The target is a monooxygenase from Actinomycetes.

Target sequence: MYVRIVTFALADLSPEDYTAHAEQIAGAFTAWPGLLSKVWLADPATNTYGGVYVFESRDAAQASRETAVFAGLLDSPHFTELSIREFDVLDGPTAVTGGALTGR

Starting binder sequence: MTRYELFRAILRLHREIAPRFGDDSYFEVMGALDFFFDVGELRELLEILRRGRTNDEAFEEFLRIARRFAAQ

Backbone model:
């Protein structure tokens, strides 16, 4: 498994409108080859939103970077302070805690 | 231009133009572009959008073409 964590702040877009847009596009992510789950993040107190992506492999994560959805994340007029970090998974300890990212 | 470079060019130009039309379709266009596999089609779409800077019908045509896969 391979994890991506994305965070950003909203600009010229209300939290309510962001949530509506997220609900409109969430279905598209279910078709991503090798995306096992995505947790959508919200912290209104700090104007911070984002997602935690679990991919089956590093290759699946790399392939997702060549999508219009990823391009749009980078070029969106509504996302500032964009942070993208990627991680391998420590399989042993993750298995002990049941791999809490289970949205399959 | 690669397919990815074309995606970025199209999305950047849409964000430049869309406010003039009161258009809020950025996320919809973003999702729809992933169904365009032909680089030549993407180049043509970008050229139509470039004309949309000064031609309202060209911007509307861009939206119609970009959305041809949106109702999947």
């Amino acid at each position: 498994m391979y994890v991506r964590i994305v965070t950003f702040a909203l600009a010229d877009l209300s939290p309510e409108d962001y949530t509506a847009h997220a609900e409109q596009i969430a279905g598209a992510f279910t078709a991503w080859p090798g995306l096992l789950s995505k947790v959508w993040l919200a912290d209104p107190a700090t104007n911070t939103y984002g997602g935690v992506y679990v991919f089956e492999s590093r290759d699946a994560a790399q392939a997702s970077r060549e999508t219009a959805v990823f391009a749009g994340l980078l070029d969106s007029p509504h996302f500032t302070e964009l942070s993208i970090r990627e991680f391998d998974v420590l399989d042993g300890p993750t298995a002990v805690t049941g791999g809490a990212l289970t949205g399959r | 231009m690669t397919r990815y470079e074309l995606f970025r060019a199209i999305l950047r130009l849409h964000r430049e133009i869309a406010p003039r039309f009161g258009d809020d379709s950025y996320f919809e266009v973003m999702g729809a572009l992933d169904f365009f596999f032909d680089v030549g089609e993407l180049r043509e779409l970008l050229e139509i959008l470039r004309r949309g800077r000064t031609n309202d019908e060209a911007f509307e045509e861009f939206l119609r073409i970009a959305r041809r896969f949106a109702a999947q």

All structures and effects described here come from computational prediction, and none was confirmed by experiment.

## Design 1: Y4F

In silico, the binder swap Y4F left affinity for the target about the same. Y4, in the binder's first helix, lay against target R65, E66 and A71. Phenylalanine kept those neighbours and added F70, so the hydroxyl seemed dispensable, but the starting design remained the reference for comparison.

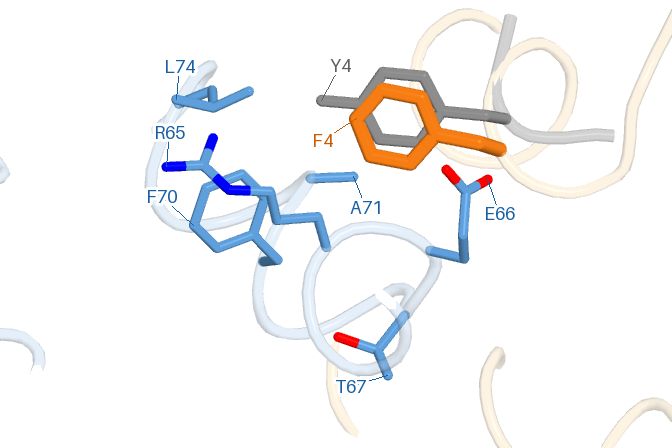
Y4F beside target R65, E66, F70 and A71, with the old side chain gray, the new one orange and target residues blue. Only one of the repeated predictions is pictured each time, with dashes for its possible hydrogen bonds; a bond that most other predictions lack is treated as absent in the text.

## Design 2: Y26F

When Y26F was applied, contact with the target was predicted to strengthen. Y26, in the second helix, had hydrogen bonded to the backbone of target G72, D75 and S76. Phenylalanine gave up those bonds yet rested against the same residues and P77. The ring's fit probably mattered more than a hydroxyl that is costly to pull out of water. This became the reference.

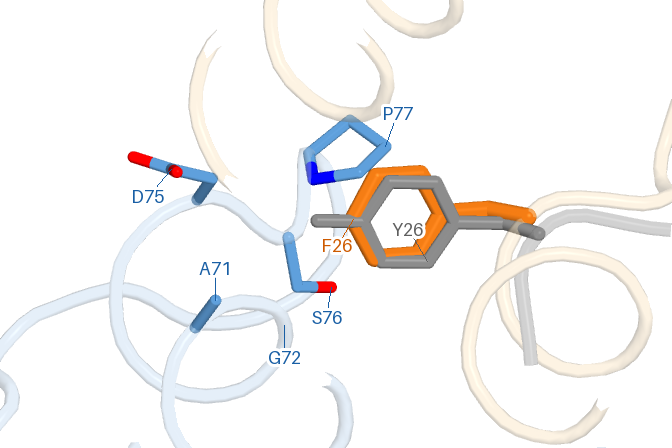
Y26F with target G72, D75, S76 and P77.

## Design 3: F27E

Carrying F27E, the binder formed a far weaker predicted interaction than the reference. F27, in the second helix, had nestled among target L13, H21, H78 and F79, whereas the glutamate variant could not be placed reliably. A carboxylate was probably a poor match for those greasy and aromatic neighbours.

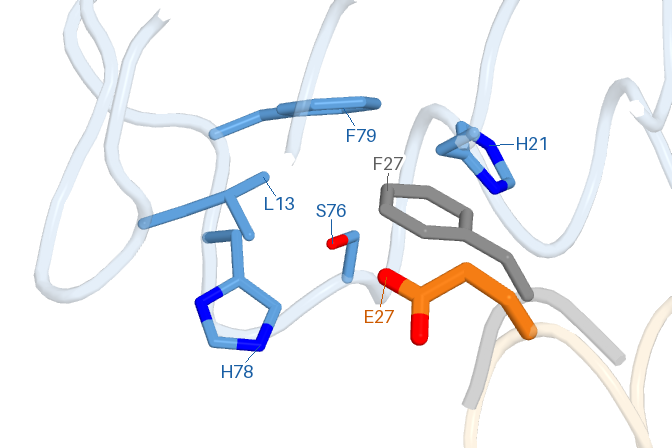
F27E with target L13, H21, H78 and F79.

## Design 4: R8G and F27Y

In silico, R8G with F27Y lowered affinity sharply. R8, in the first helix, had lain along target A71 and L74 and formed a salt bridge with D75. Glycine removed that side chain and tends to loosen helices, while tyrosine added a polar group to the ring at 27. No dependable binding mode emerged, and either swap could have been responsible.

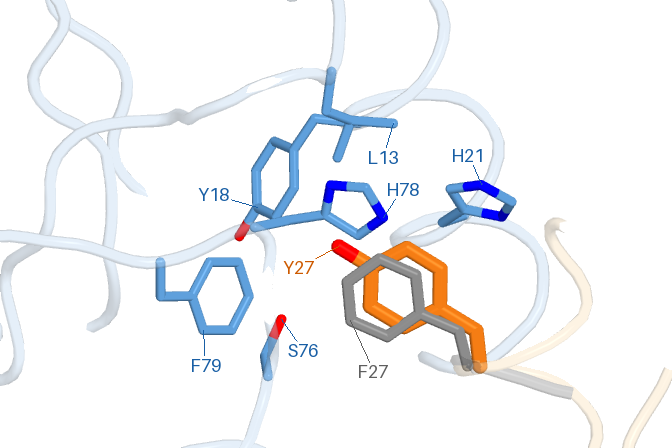
F27Y laid onto the earlier design's pose, near target L13, H21, H78 and F79.

## Design 5: L11M and R12Y

When L11M and R12Y were applied, contact was predicted to weaken greatly. Within the first helix, L11 had covered target A71 and R12 had paired with target D75. Methionine is more flexible than leucine and tyrosine cannot form a salt bridge, but the variant's position was too uncertain to show which mattered.

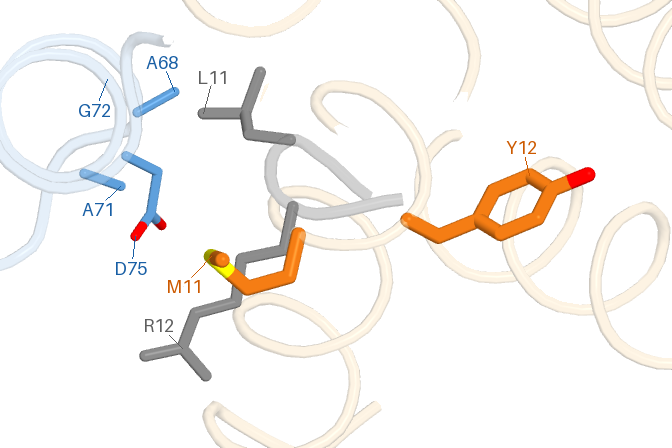
L11M and R12Y laid onto the earlier design's pose, near target A71 and D75.

## Design 6: D23S

Carrying D23S, the binder had a much weaker modelled interaction than the reference. D23 sat in a loop without consistently touching the target, yet the serine variant found no convincing placement. Contacts did not explain this, although the aspartate may have helped shape the turn into the second helix.

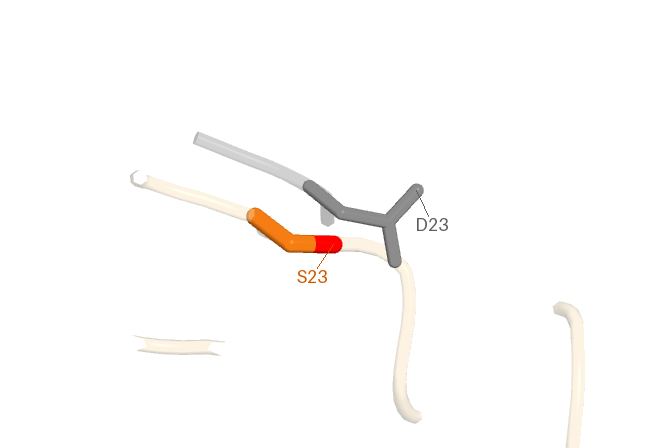
D23S, with no target residue close enough to draw.

## Design 7: F7M and F27D

In silico, F7M with F27D cut affinity severely. F7, in the first helix, had leaned on target T67 and A68. Both swaps removed an interface ring, and the resulting complex was too uncertain to read. Aspartate at 27 plausibly repeated glutamate's mismatch, though F7M may have contributed.

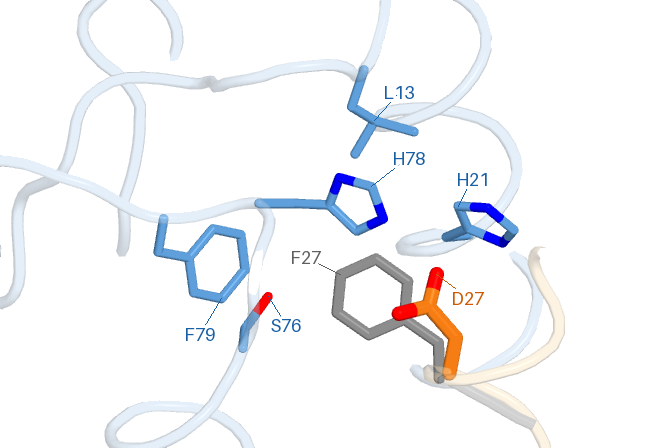
F27D laid onto the earlier design's pose, near target L13, H21, H78 and F79.

## Design 8: Y4F

When Y4F was applied to the reference containing F26, contact was predicted to strengthen. Here Y4 had reached only target E66 and A71, and phenylalanine added R65 and F70. The less polar ring apparently settled better against this patch, although design 1 showed that the benefit depended on the background. This became the reference, carrying F4 and F26.

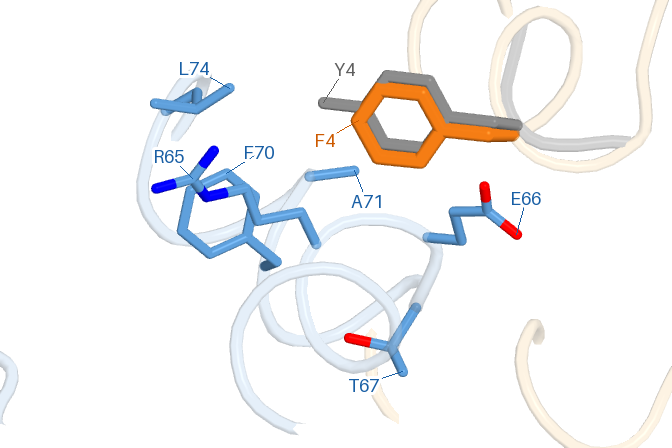
Y4F with target R65, E66, F70 and A71.

## Design 9: F4K and R8Y

Carrying F4K and R8Y, the binder formed a predicted interaction far weaker than that of the reference. Lysine replaced the ring beside target F70 and A71, and tyrosine removed the charge that had paired with target D75. Either loss seemed a plausible cause, and no trustworthy arrangement of the complex was found.

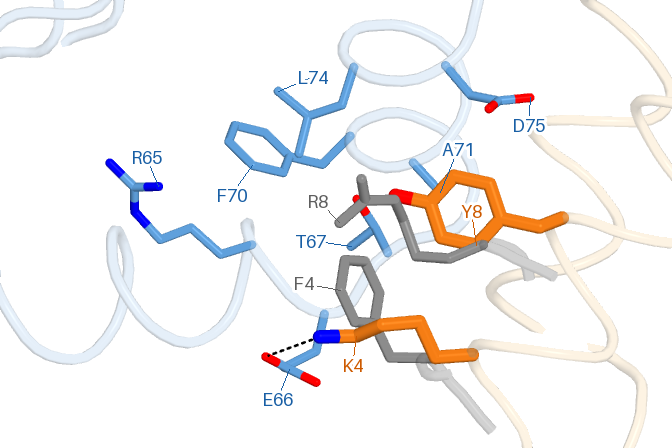
F4K and R8Y with target R65, E66, F70, A71 and D75.

## Design 10: F7L and R12V

In silico, F7L with R12V reduced affinity greatly. Leucine still met target A68 but lost T67, while valine touched target D75 without arginine's salt bridge. Binder R8 also fitted less closely against D75. New contacts from binder R3 to the target's E66 backbone and from M30 to target I25 evidently did not compensate for the smaller side chains.

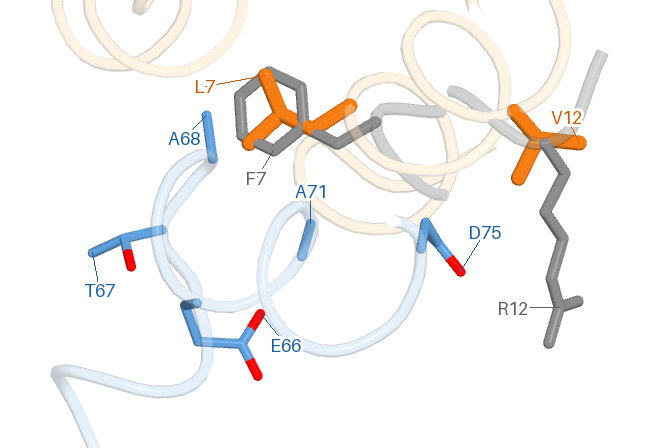
F7L and R12V with target T67, A68 and D75.

## Design 11: F37E and R68E

When F37E and R68E were applied, contact was predicted to strengthen. Neither binder position, 37 in a loop or 68 in the fourth helix, consistently met the target before or after. Binder D34 actually lost its contact with target T67 and its hydrogen bond to the V69 backbone, so the contacts offered no explanation. An indirect effect on the binder's fold was possible. Both swaps entered the reference.

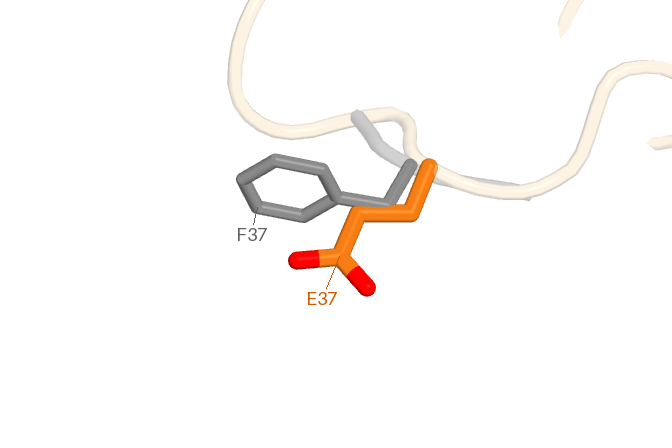
F37E, with no target residue near enough to show.

## Design 12: R15H and F26Y

Carrying R15H and F26Y, the binder had a much weaker computed interaction than the reference. R15, in the first helix, had hydrogen bonded to the target's D75 backbone and touched P77. The shorter histidine kept only P77. Tyrosine regained backbone bonds to target G72 and S76 but no longer rested on D75, and binder R8 lost target A71. Both swaps may have hurt, despite added contacts from binder M30, L33 and D34.

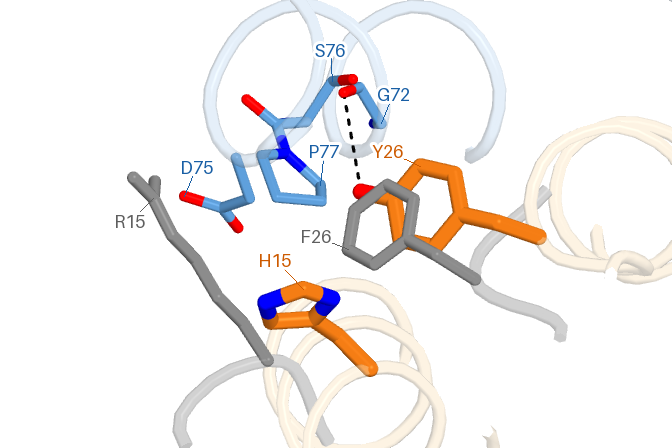
R15H and F26Y with target G72, D75, S76 and P77.

## Design 13: F26I

In silico, F26I lowered affinity steeply. Phenylalanine had spread across target G72, D75, S76 and P77, whereas isoleucine only grazed S76 and H78. Binder L33 and D34 gained contacts around target T67 to V69, to no avail. Being hydrophobic was apparently not enough at 26, where a broad, flat ring could cover the surface.

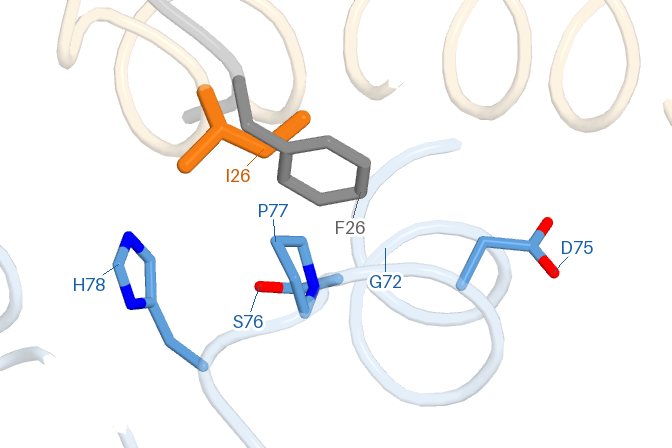
F26I with target G72, D75, S76, P77 and H78.

## Design 14: F26L and D34E

When F26L and D34E were applied, contact was predicted to weaken markedly. Leucine merely brushed target S76, P77 and H78, and binder R8 drew back from target A71 and D75. At 34, in the second helix, glutamate kept target A68 and added T67 and a bond to the V69 backbone. Given the isoleucine result, losing the ring was the likelier cause, though the swaps were not separated.

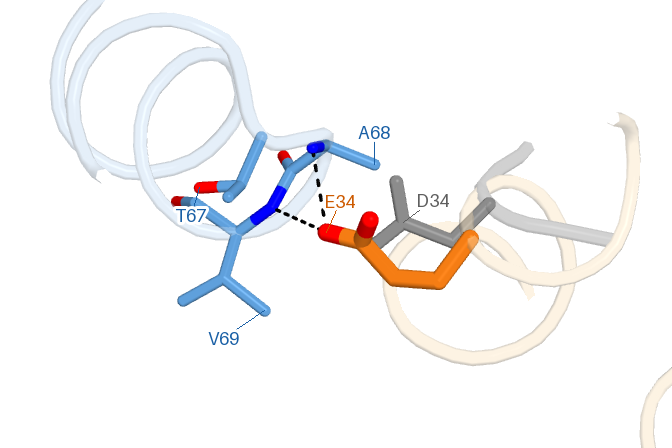
D34E with target T67, A68 and V69.

## Design 15: F4Y and F26Y

Carrying F4Y and F26Y, the binder formed a far weaker modelled interaction than the reference. Y4 lost target R65 and F70, while Y26 bonded to the target's G72 and S76 backbone but slipped off D75. The drop agreed with designs 2 and 8, suggesting that the hydroxyls cost more than their hydrogen bonds returned.

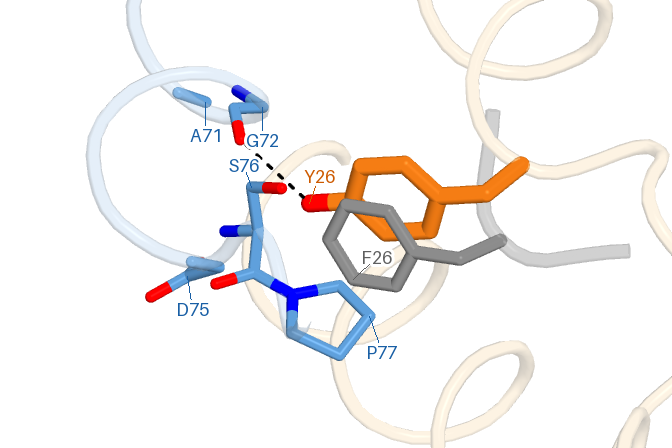
F26Y with target G72, D75, S76 and P77.

## Design 16: F27I

In silico, F27I lowered affinity, though less drastically than F27E. Isoleucine kept target H21 and F79 and reached I25, but lost L13 and H78. Binder F4 also lost target R65 and F70, and binder D24 came near the like-charged target D17. A greasy side chain seemed to preserve the binding mode without filling the site as phenylalanine had.

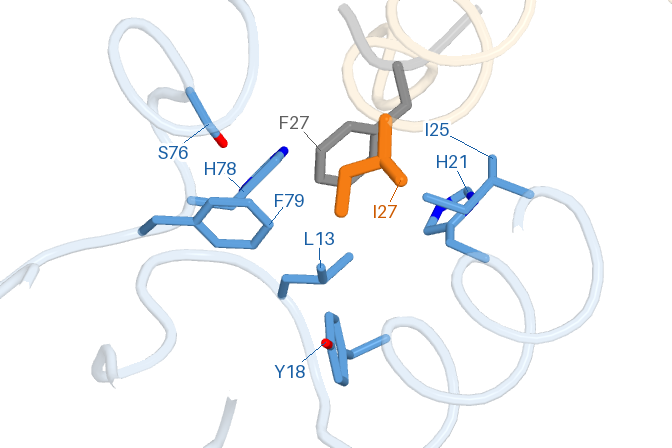
F27I with target L13, H21, I25, H78 and F79.

## Design 17: D34E and F69K

When D34E and F69K were applied, contact was predicted to strengthen. The longer glutamate kept the hydrogen bond to the target's A68 backbone and also reached T67. Binder position 69, in the fourth helix, made no lasting target contact as either residue. The extra reach at 34 may have helped, but neither swap was tested alone. Both were kept.

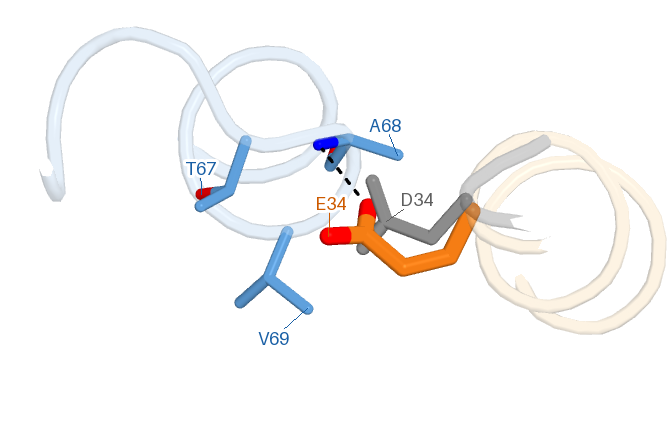
D34E beside target T67, A68 and V69.

## The final design

Design 17 was the best overall, carrying Y4F, Y26F, D34E, F37E, R68E and F69K. Its interface was modelled with confidence, and its predicted binding was far better than that of the starting design.

Final sequence: MTRFELFRAILRLHREIAPRFGDDSFFEVMGALEFFEDVGELRELLEILRRGRTNDEAFEEFLRIAREKAAQ

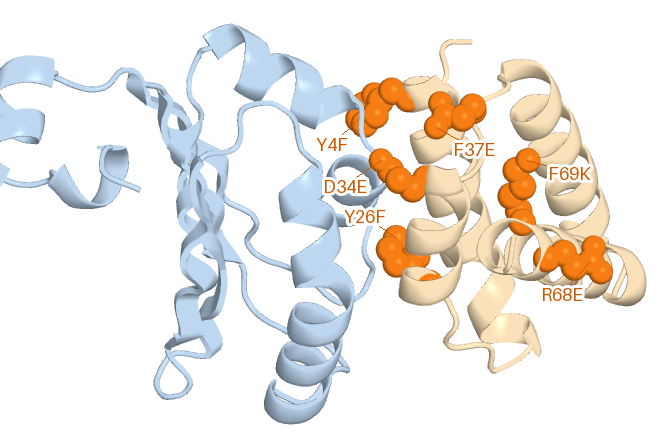
The final complex, with the target pale blue, the binder pale orange and the side chains that differ from the start as orange spheres.

The predictions favored phenylalanine at three binder positions: 4 against target R65, E66, F70 and A71; 26 across target G72, D75, S76 and P77; and 27 among target L13, H21, H78 and F79. They argued against tyrosine or a branched aliphatic at 26, and against an acid or isoleucine at 27. The preference at 4 depended on the background.

They also favored keeping binder R8, R12 and R15 around target D75, where the final model showed R8 forming a salt bridge, R12 touching the residue and R15 bonding to its backbone. Binder F7, L11 and M30 supplied nonpolar cover from target T67 to G72, and an acidic residue at 34 met the target's A68 backbone. That evidence was less direct, since M30 was never varied and the others changed only in paired swaps. Binder D23 was also worth preserving, even though it lay outside the predicted interface.